Engineer: A phenylalanine stands out at this site, a large oily ring in a loop beside charged residues. It belongs to our target, a WYL domain-containing protein from Clostridiaceae.

The target sequence: MEVLLTPIEVVATFTQDGRISPVRFRILRPDFGNETFFIHQITRRQRQRLGKKLIDIYTCKGRVQDYDRIFELKHEIHSGRWFLYRI

The starting nanobody, numbered sequentially along the chain: QVQLQESGGGLEQPGGSLRLSCATSGVSSSSAKRGWYRQAPGKQRELVATFIYVDETYYADFVEGRFTISRDNAKNTVYLQMNGLRPEDTAVYYCHAFGFGSGRSRFGNYWGQGTQVTVSS

Predicted structure:
């Protein structure tokens, strides 16, 4: 997998115990419209601390265009920003 | 069609400097996510520096402030200024582009052929 750090918009659900479950995302393309990618399964959740920043990394299975892929999403908790981290 | 062509590699002494260039075609310079990776013999390819968004950049920790990524959108060119070179910086450096949205371009990673950077020990 290659580290990309591509900004994304994420739709997520929140469980009663406060767990975040990303469901789909899109990569904003400045030239033309957006493409939506669906998350079929979250196989791992990891939390990292970098200084004062908390970062959650989600290992996911889903469809990216015509291919089933494993990919990682990154959520910077303080900023609320999400990234396609690795694919 | 997308094309990436690196230049500016070569042999340098420790503490020296090199400037890598990557000319791109077949992409919009304002929309393409572009960066630099490197691969040393027997190691995995690793991210060196990339644009995250229009003005925002990312540098791997090993860069330690020595490299600077920049671009000239009018020329569709991305640069890597490498200062304070060390023998461990010896690698093939690759230009990278990701996630093209022009026309019916395939979504994915695009790579140049690489340029060798060698720092003598």
């Amino acid at each position: 997998m290659e580290v990309l750090l591509t900004p994304i918009e994420v739709v997520a659900t929140f469980t009663q115990d406060g767990r975040i479950s990303p469901v789909r995302f899109r990569i904003l393309r400045p030239d033309f419209g957006n493409e939506t990618f669906f998350i079929h399964q979250i196989t791992r959740r990891q939390r990292q601390r970098l200084g004062k920043k908390l970062i959650d990394i989600y290992t996911c299975k889903g469809r990216v265009q015509d291919y089933d892929r494993i990919f990682e999403l990154k959520h910077e908790i303080h900023s609320g920003r999400w990234f396609l981290y690795r694919i | 069609q997308v094309q990436l062509q690196e230049s500016g590699g070569g042999l340098e002494q420790p503490g020296g400097s090199l400037r890598l260039s990557c000319a791109t075609s077949g992409v919009s310079s304002s929309s393409a996510k572009r960066g630099w990776y490197r691969q040393a013999p027997g190691k995995q390819r690793e991210l060196v520096a990339t644009f995250i968004y229009v003005d925002e950049t990312y540098y791997a920790d090993f860069v330690e402030g020595r490299f600077t990524i920049s671009r000239d959108n009018a020329k569709n060119t991305v640069y890597l200024q490498m200062n304070g070179l060390r023998p461990e910086d010896t690698a093939v450096y690759y230009c990278h582009a990701f996630g093209f949205g022009s026309g019916r371009s395939r979504f994915g990673n695009y790579w140049g052929q690489g340029t060798q950077v060698t720092v003598s020990s």

Analyst: All structures and effects here are computed, and none has been confirmed by experiment. At the start, the binder's Lys33 and Tyr37 hydrogen-bond to backbone near the target's N-terminus. Its CDR2 loop covers target Leu5 and Pro7, while CDR3 presents Phe98 and Phe107 to mostly hydrophobic surfaces.

Engineer: Is the I52Q variant a stronger binder?

Analyst: No, it's predicted to be weaker. Ile52 in CDR2 rests against the target's Leu5, Pro7 and Phe83, and with glutamine no reliable complex emerges. A polar amide probably suits that oily patch poorly.

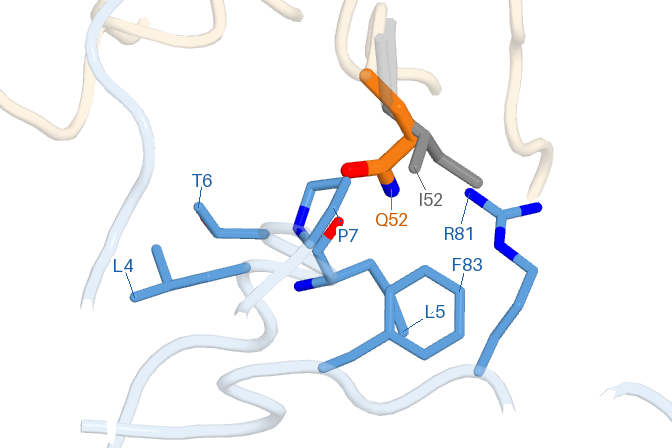
I52Q laid onto the earlier pose near target Leu5, Pro7 and Phe83, with the old side chain gray, the new one orange and target residues blue. The close-ups each come from a single predicted structure, whose polar contacts are dashed; a bond that most other predictions lack is treated as absent in the text.

Engineer: How would binding shift if the binder took on Y58V?

Analyst: It would likely weaken. Tyr58, also in CDR2, lies against target Leu5, and the valine variant has no dependable placement. Valine may be too short to replace the ring.

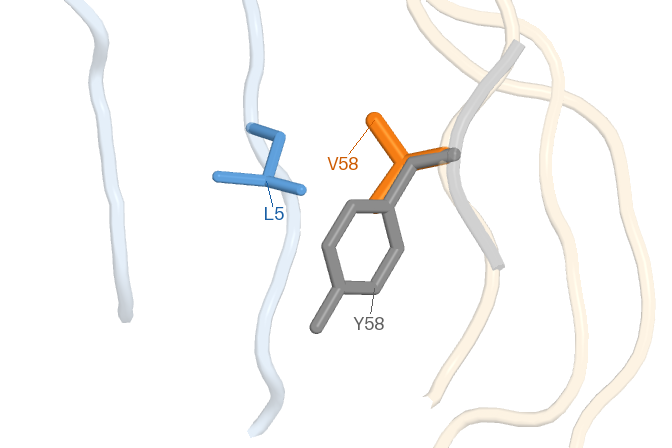
Y58V laid onto the earlier pose beside target Leu5.

Engineer: Say whether E56F, Y58F and G101I together raise binding.

Analyst: They don't; they lower predicted binding, and the pose becomes uncertain. Phenylalanine cannot keep Glu56's salt bridge to target Arg81, Tyr58 loses its hydroxyl, and Gly101 in CDR3, which had no regular contact, gains bulk. The salt bridge is a plausible cause, but no swap is isolated.

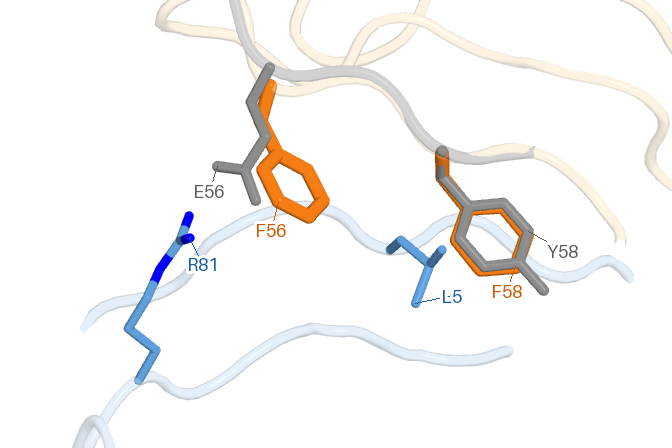
E56F and Y58F laid onto the earlier pose near target Arg81 and Leu5.

Engineer: Is the I52L variant stronger?

Analyst: Yes, it's predicted to be stronger, and it becomes the best design so far. Leucine keeps target Leu5 and Pro7 but gives up Phe83, while the binder's framework Arg45 gains a salt bridge to target Glu2. Unlike glutamine, leucine preserves the hydrophobic character, and its different branching may seat the binder better.

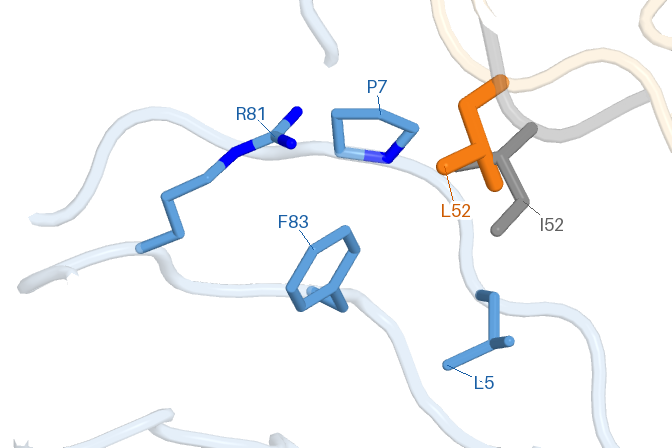
I52L near target Leu5, Pro7, Arg81 and Phe83.

Engineer: How would binding shift with S105T and F107L added?

Analyst: It would probably strengthen, so both CDR3 swaps carry forward. Phe107 lay against the target's Ile27, Phe32, Val64 and Gln65. Leucine meets target Phe37 instead and keeps the backbone hydrogen bond to Gln65. Thr105 just grazes that glutamine, where serine had no lasting contact. The smaller leucine may fit more comfortably, though the credit belongs to the pair.

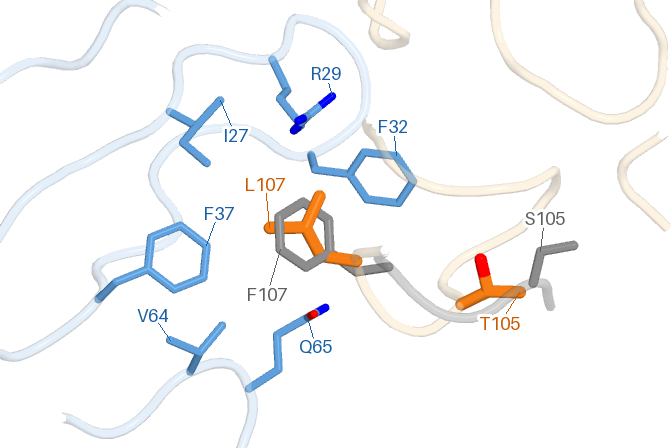
F107L and S105T near target Ile27, Phe32, Phe37, Val64 and Gln65.

Engineer: Say whether K33T, L52I and R104S raise binding.

Analyst: They don't; predicted binding falls sharply, with no trustworthy pose. Lys33 in CDR1 hydrogen-bonded to the backbone of target Leu4 and leaned on Thr6, and threonine probably lacks that reach. Position 52 also reverts to the less favored isoleucine, while Arg104 in CDR3 had no stable contact to lose. Their shares can't be separated.

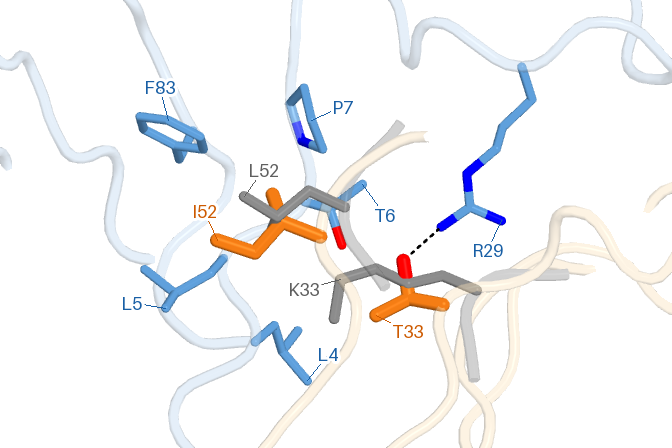
L52I and K33T near target Leu4, Leu5, Thr6 and Pro7.

Engineer: Is the variant with K33S and Y58G stronger?

Analyst: No, it's expected to be weaker. Ser33 touches target Arg29 in place of Leu4 and Thr6, and Gly58 leaves target Leu5. The binder's Tyr37 and Arg45 stop leaning on target Glu2, though its Asn109 moves in. Shortening both side chains seems to loosen the hold on the N-terminal stretch.

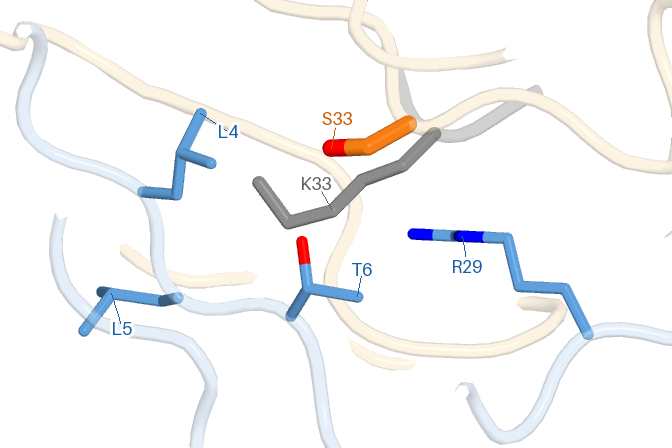
K33S near target Leu4, Leu5, Thr6 and Arg29.

Engineer: How would binding shift with K33W and N109E?

Analyst: It would likely weaken a great deal, and the complex is no longer well defined. Tryptophan puts a rigid ring where lysine's flexible chain reached the target's Leu4 backbone. Glutamate adds charge in CDR3, where Asn109 only brushed target Leu4 and Ile87. Either could contribute.

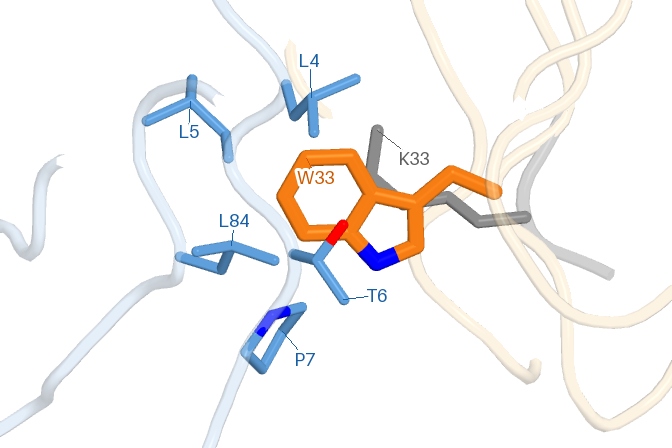
K33W laid onto the earlier pose near target Leu4, Thr6 and Leu84.

Engineer: Say whether T50V raises binding.

Analyst: It doesn't; predicted binding is flat, so the swap is left behind. Thr50 in CDR2 skimmed target Leu4, and the similarly sized valine has no consistent contact. The binder's Phe98 picks up target Phe32 and a backbone hydrogen bond to Arg29, with no net benefit.

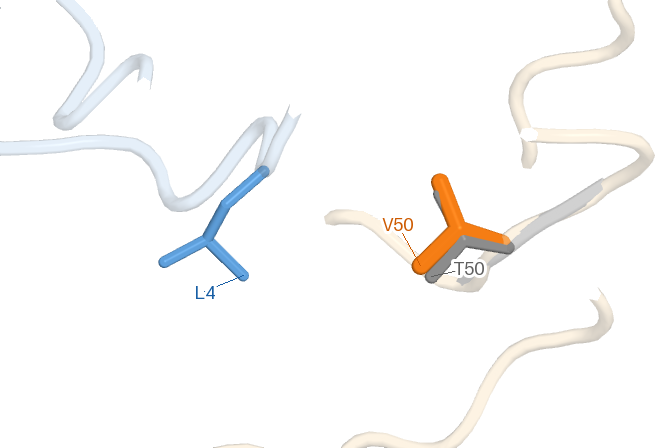
T50V beside target Leu4.

Engineer: Is the Y58I variant stronger?

Analyst: No, it's predicted to be much weaker. Tyrosine's contact with target Leu5 gives way to an unresolved pose. Together with the valine result, this suggests that hydrophobicity alone is not enough, and that tyrosine's shape or hydroxyl matters.

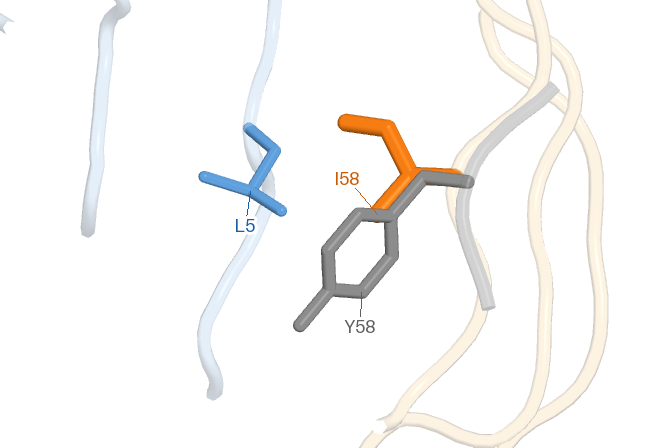
Y58I laid onto the earlier pose beside target Leu5.

Engineer: How would binding shift with F98A?

Analyst: It would likely weaken greatly. Phe98 sits among the target's Leu4, Thr6, Ile27, Leu84 and Ile87, and the alanine variant finds no convincing position. A methyl group presumably leaves most of that hydrophobic surface uncovered.

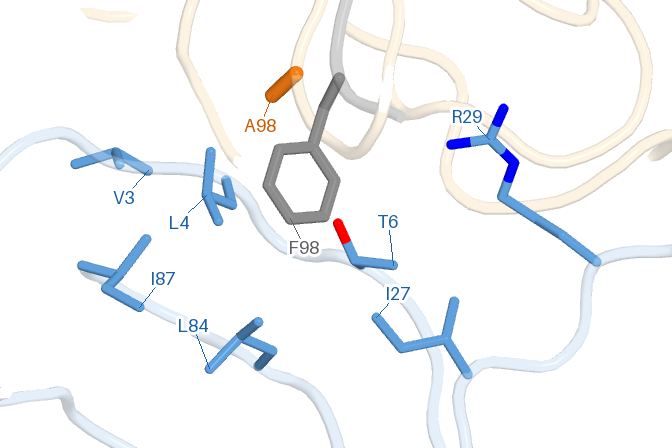
F98A among target Leu4, Thr6, Ile27, Leu84 and Ile87.

Engineer: Say whether F100Y raises binding.

Analyst: It does in the prediction, giving a new best design so far. This CDR3 ring still meets the target's Phe32 and Gln65, and the added hydroxyl hydrogen-bonds to its Glu35. The binder's Phe98 and Arg104 also gain hydrogen bonds to target Arg29 and Asp31, respectively, while its Arg106 leaves target Tyr67. Tyrosine appears to suit a spot where an aromatic neighbor and a carboxylate lie close together.

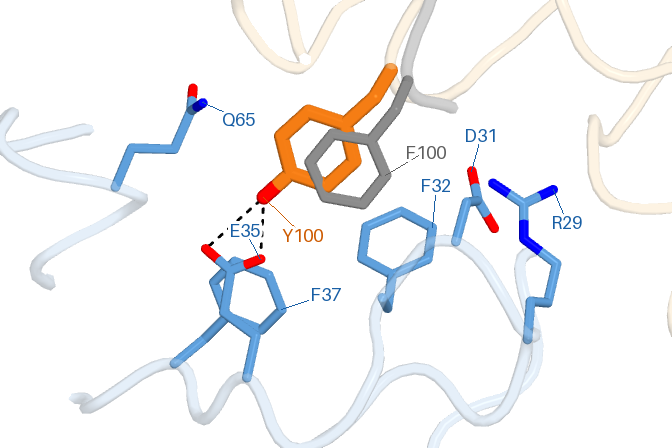
F100Y near target Phe32, Glu35 and Gln65.

Engineer: Is the variant with L52I and F98L stronger?

Analyst: No, it's modelled as far weaker. The binder shifts, and Leu98 touches only target Thr6, losing Leu4, Ile27, Leu84, Ile87 and the backbone bond to Arg29. Ile52 adds target Phe83 and its own backbone bond to Arg29, but that evidently doesn't compensate. The missing ring is the likelier cause, although the reversion may add to it.

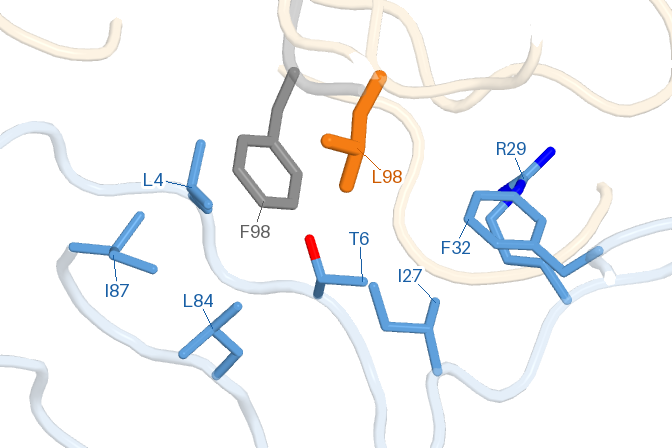
F98L near target Leu4, Thr6, Ile27, Leu84 and Ile87.

Engineer: How would binding shift if F98L came with N109E instead?

Analyst: It would likely weaken steeply. Leu98 again reaches only target Thr6. Glu109 loses asparagine's hydrogen bond to the backbone of target Ile87 and merely skims Leu4. As in the previous variant, the binder's Tyr100 leaves target Gln65 and its Arg104 lets go of Asp31. That repetition points toward F98L, though it never appears alone.

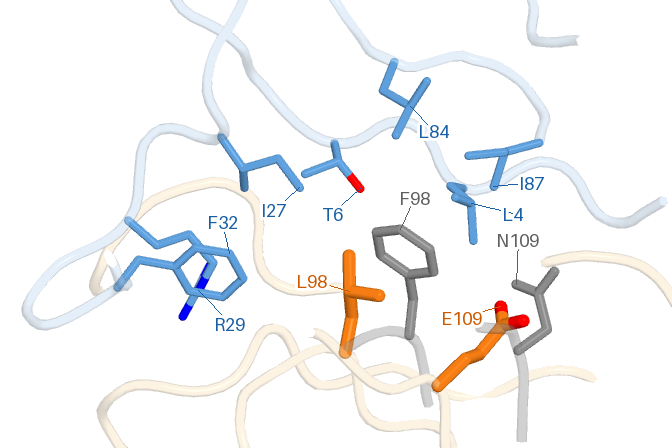
F98L and N109E near target Leu4, Thr6, Leu84 and Ile87.

Engineer: Say whether G99P raises binding.

Analyst: It doesn't; computed binding is about level, and glycine stays. Gly99 in CDR3 lightly touched the target's Arg29, Asp31 and Phe32, and proline holds none of them. The binder repositions: Ser31 and Phe98 lose backbone bonds to target Arg29, while Lys33 and Leu47 gain contacts along the target's N-terminal stretch. The gains and losses may cancel.

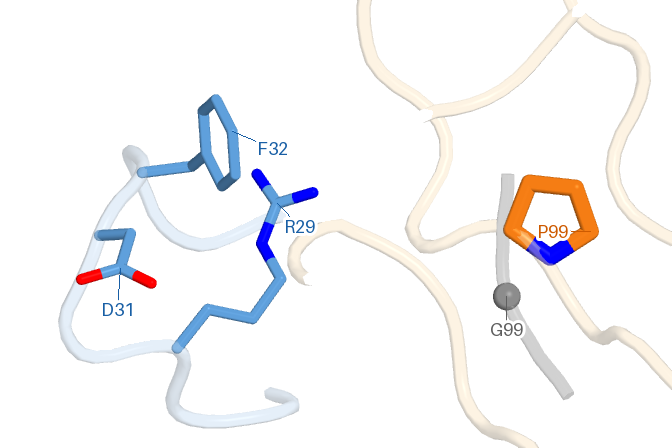
G99P near target Arg29, Asp31 and Phe32.

Engineer: Is the variant with A32I, R104S and N109S stronger?

Analyst: Yes, it's predicted to be stronger, and all three swaps carry forward. The swapped residues' own contacts don't explain it. Ile32 in CDR1 loses alanine's faint touch on target Arg29, and Ser109 loses the bond to target Ile87. Ser104 only grazes target Phe32, giving up arginine's bond to Asp31 and salt bridge to Glu35.

The gain may come from a shifted pose, in which the binder's Ser28 hydrogen-bonds to target Asp31, its Ser29 meets target Pro30 and its Lys33 reaches target Pro7. No single swap can be credited.

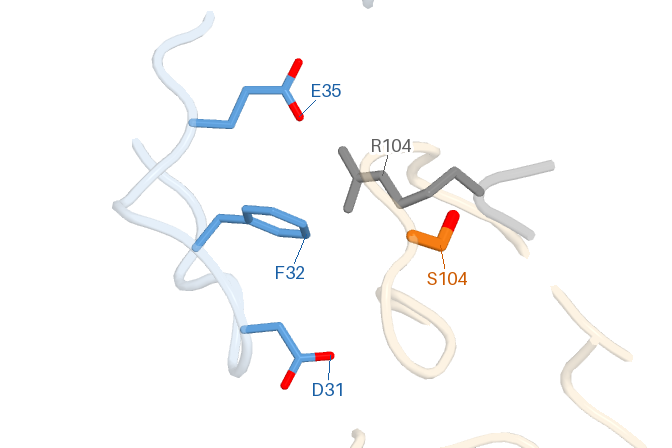
R104S near target Asp31, Phe32 and Glu35.

Engineer: How would binding shift with G101H?

Analyst: It would likely weaken. Gly101 brushed target Asp31, while histidine finds no steady partner. The binder's Ser28, Ser29 and Lys33 lose their new contacts, although Leu52 and Tyr100 gain others. Glycine may allow a loop shape that a side chain disturbs.

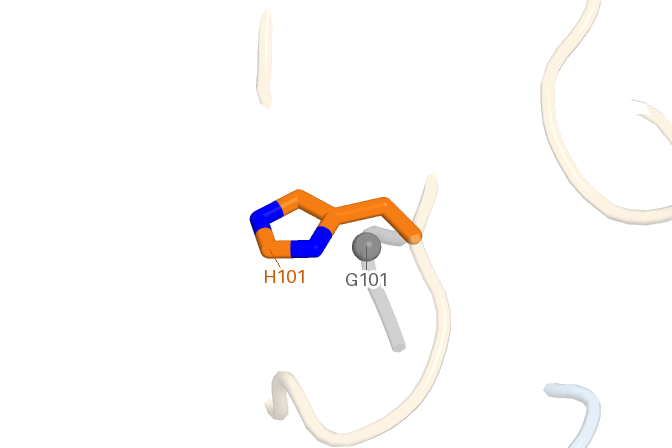
G101H, with no target residue near enough to be drawn.

Engineer: Say whether S29I, F98Q and L107A raise binding.

Analyst: They don't; they lower predicted binding drastically, leaving no credible pose. Ser29 sat against target Pro30, Phe98 against Leu4, Thr6 and Leu84, and Leu107 against Ile27 and Phe37. Polar glutamine and small alanine probably strip away hydrophobic contact, and isoleucine might crowd the proline, but the effects are entangled.

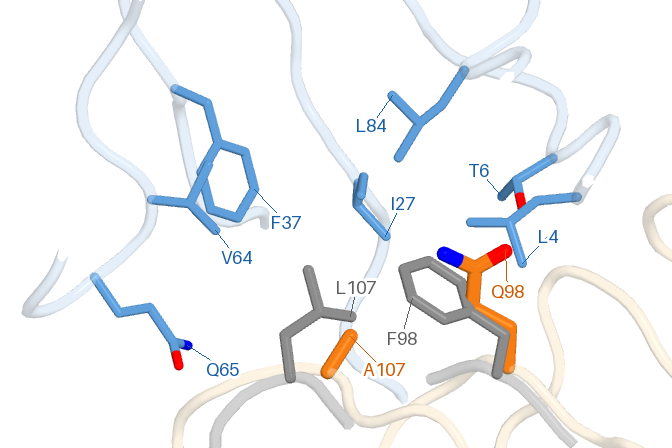
F98Q and L107A laid onto the earlier pose near target Leu4, Thr6, Ile27, Phe37 and Leu84.

Engineer: Which design is best overall?

Analyst: The one combining A32I, I52L, F100Y, R104S, S105T, F107L and N109S. It has a confidently modelled interface and is predicted to bind far better than the start.

Its sequence: QVQLQESGGGLEQPGGSLRLSCATSGVSSSSIKRGWYRQAPGKQRELVATFLYVDETYYADFVEGRFTISRDNAKNTVYLQMNGLRPEDTAVYYCHAFGYGSGSTRLGSYWGQGTQVTVSS

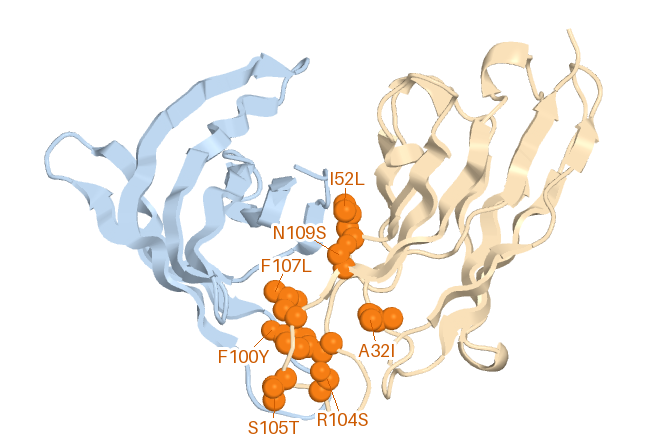
The whole final complex, with the target pale blue, the binder pale orange and side chains that differ from the start as orange spheres.

Engineer: What does this target want from a binder?

Analyst: The predictions favor phenylalanine at binder position 98, against target Leu4, Thr6 and Leu84. Around target Leu5 they favor leucine at 52 and tyrosine at 58. The stronger designs also keep long polar side chains: Lys33 for the target's Leu4 backbone, Arg45 for its Glu2 and Glu56 for its Arg81, though none of these was changed alone.

Further along CDR3, the predictions favor tyrosine at 100 to hydrogen-bond with target Glu35, and glycine over histidine at 101. Thr105 and Leu107, favored as a pair, end up against target Phe32 and Phe37, respectively, with both backbones bonded to Gln65. Arg106 bridges to target Asp66.

They argue against a smaller or polar residue at 98, glutamine at 52, and valine or isoleucine at 58. Every variant that replaced Lys33 also fared worse, so the lysine is safest kept.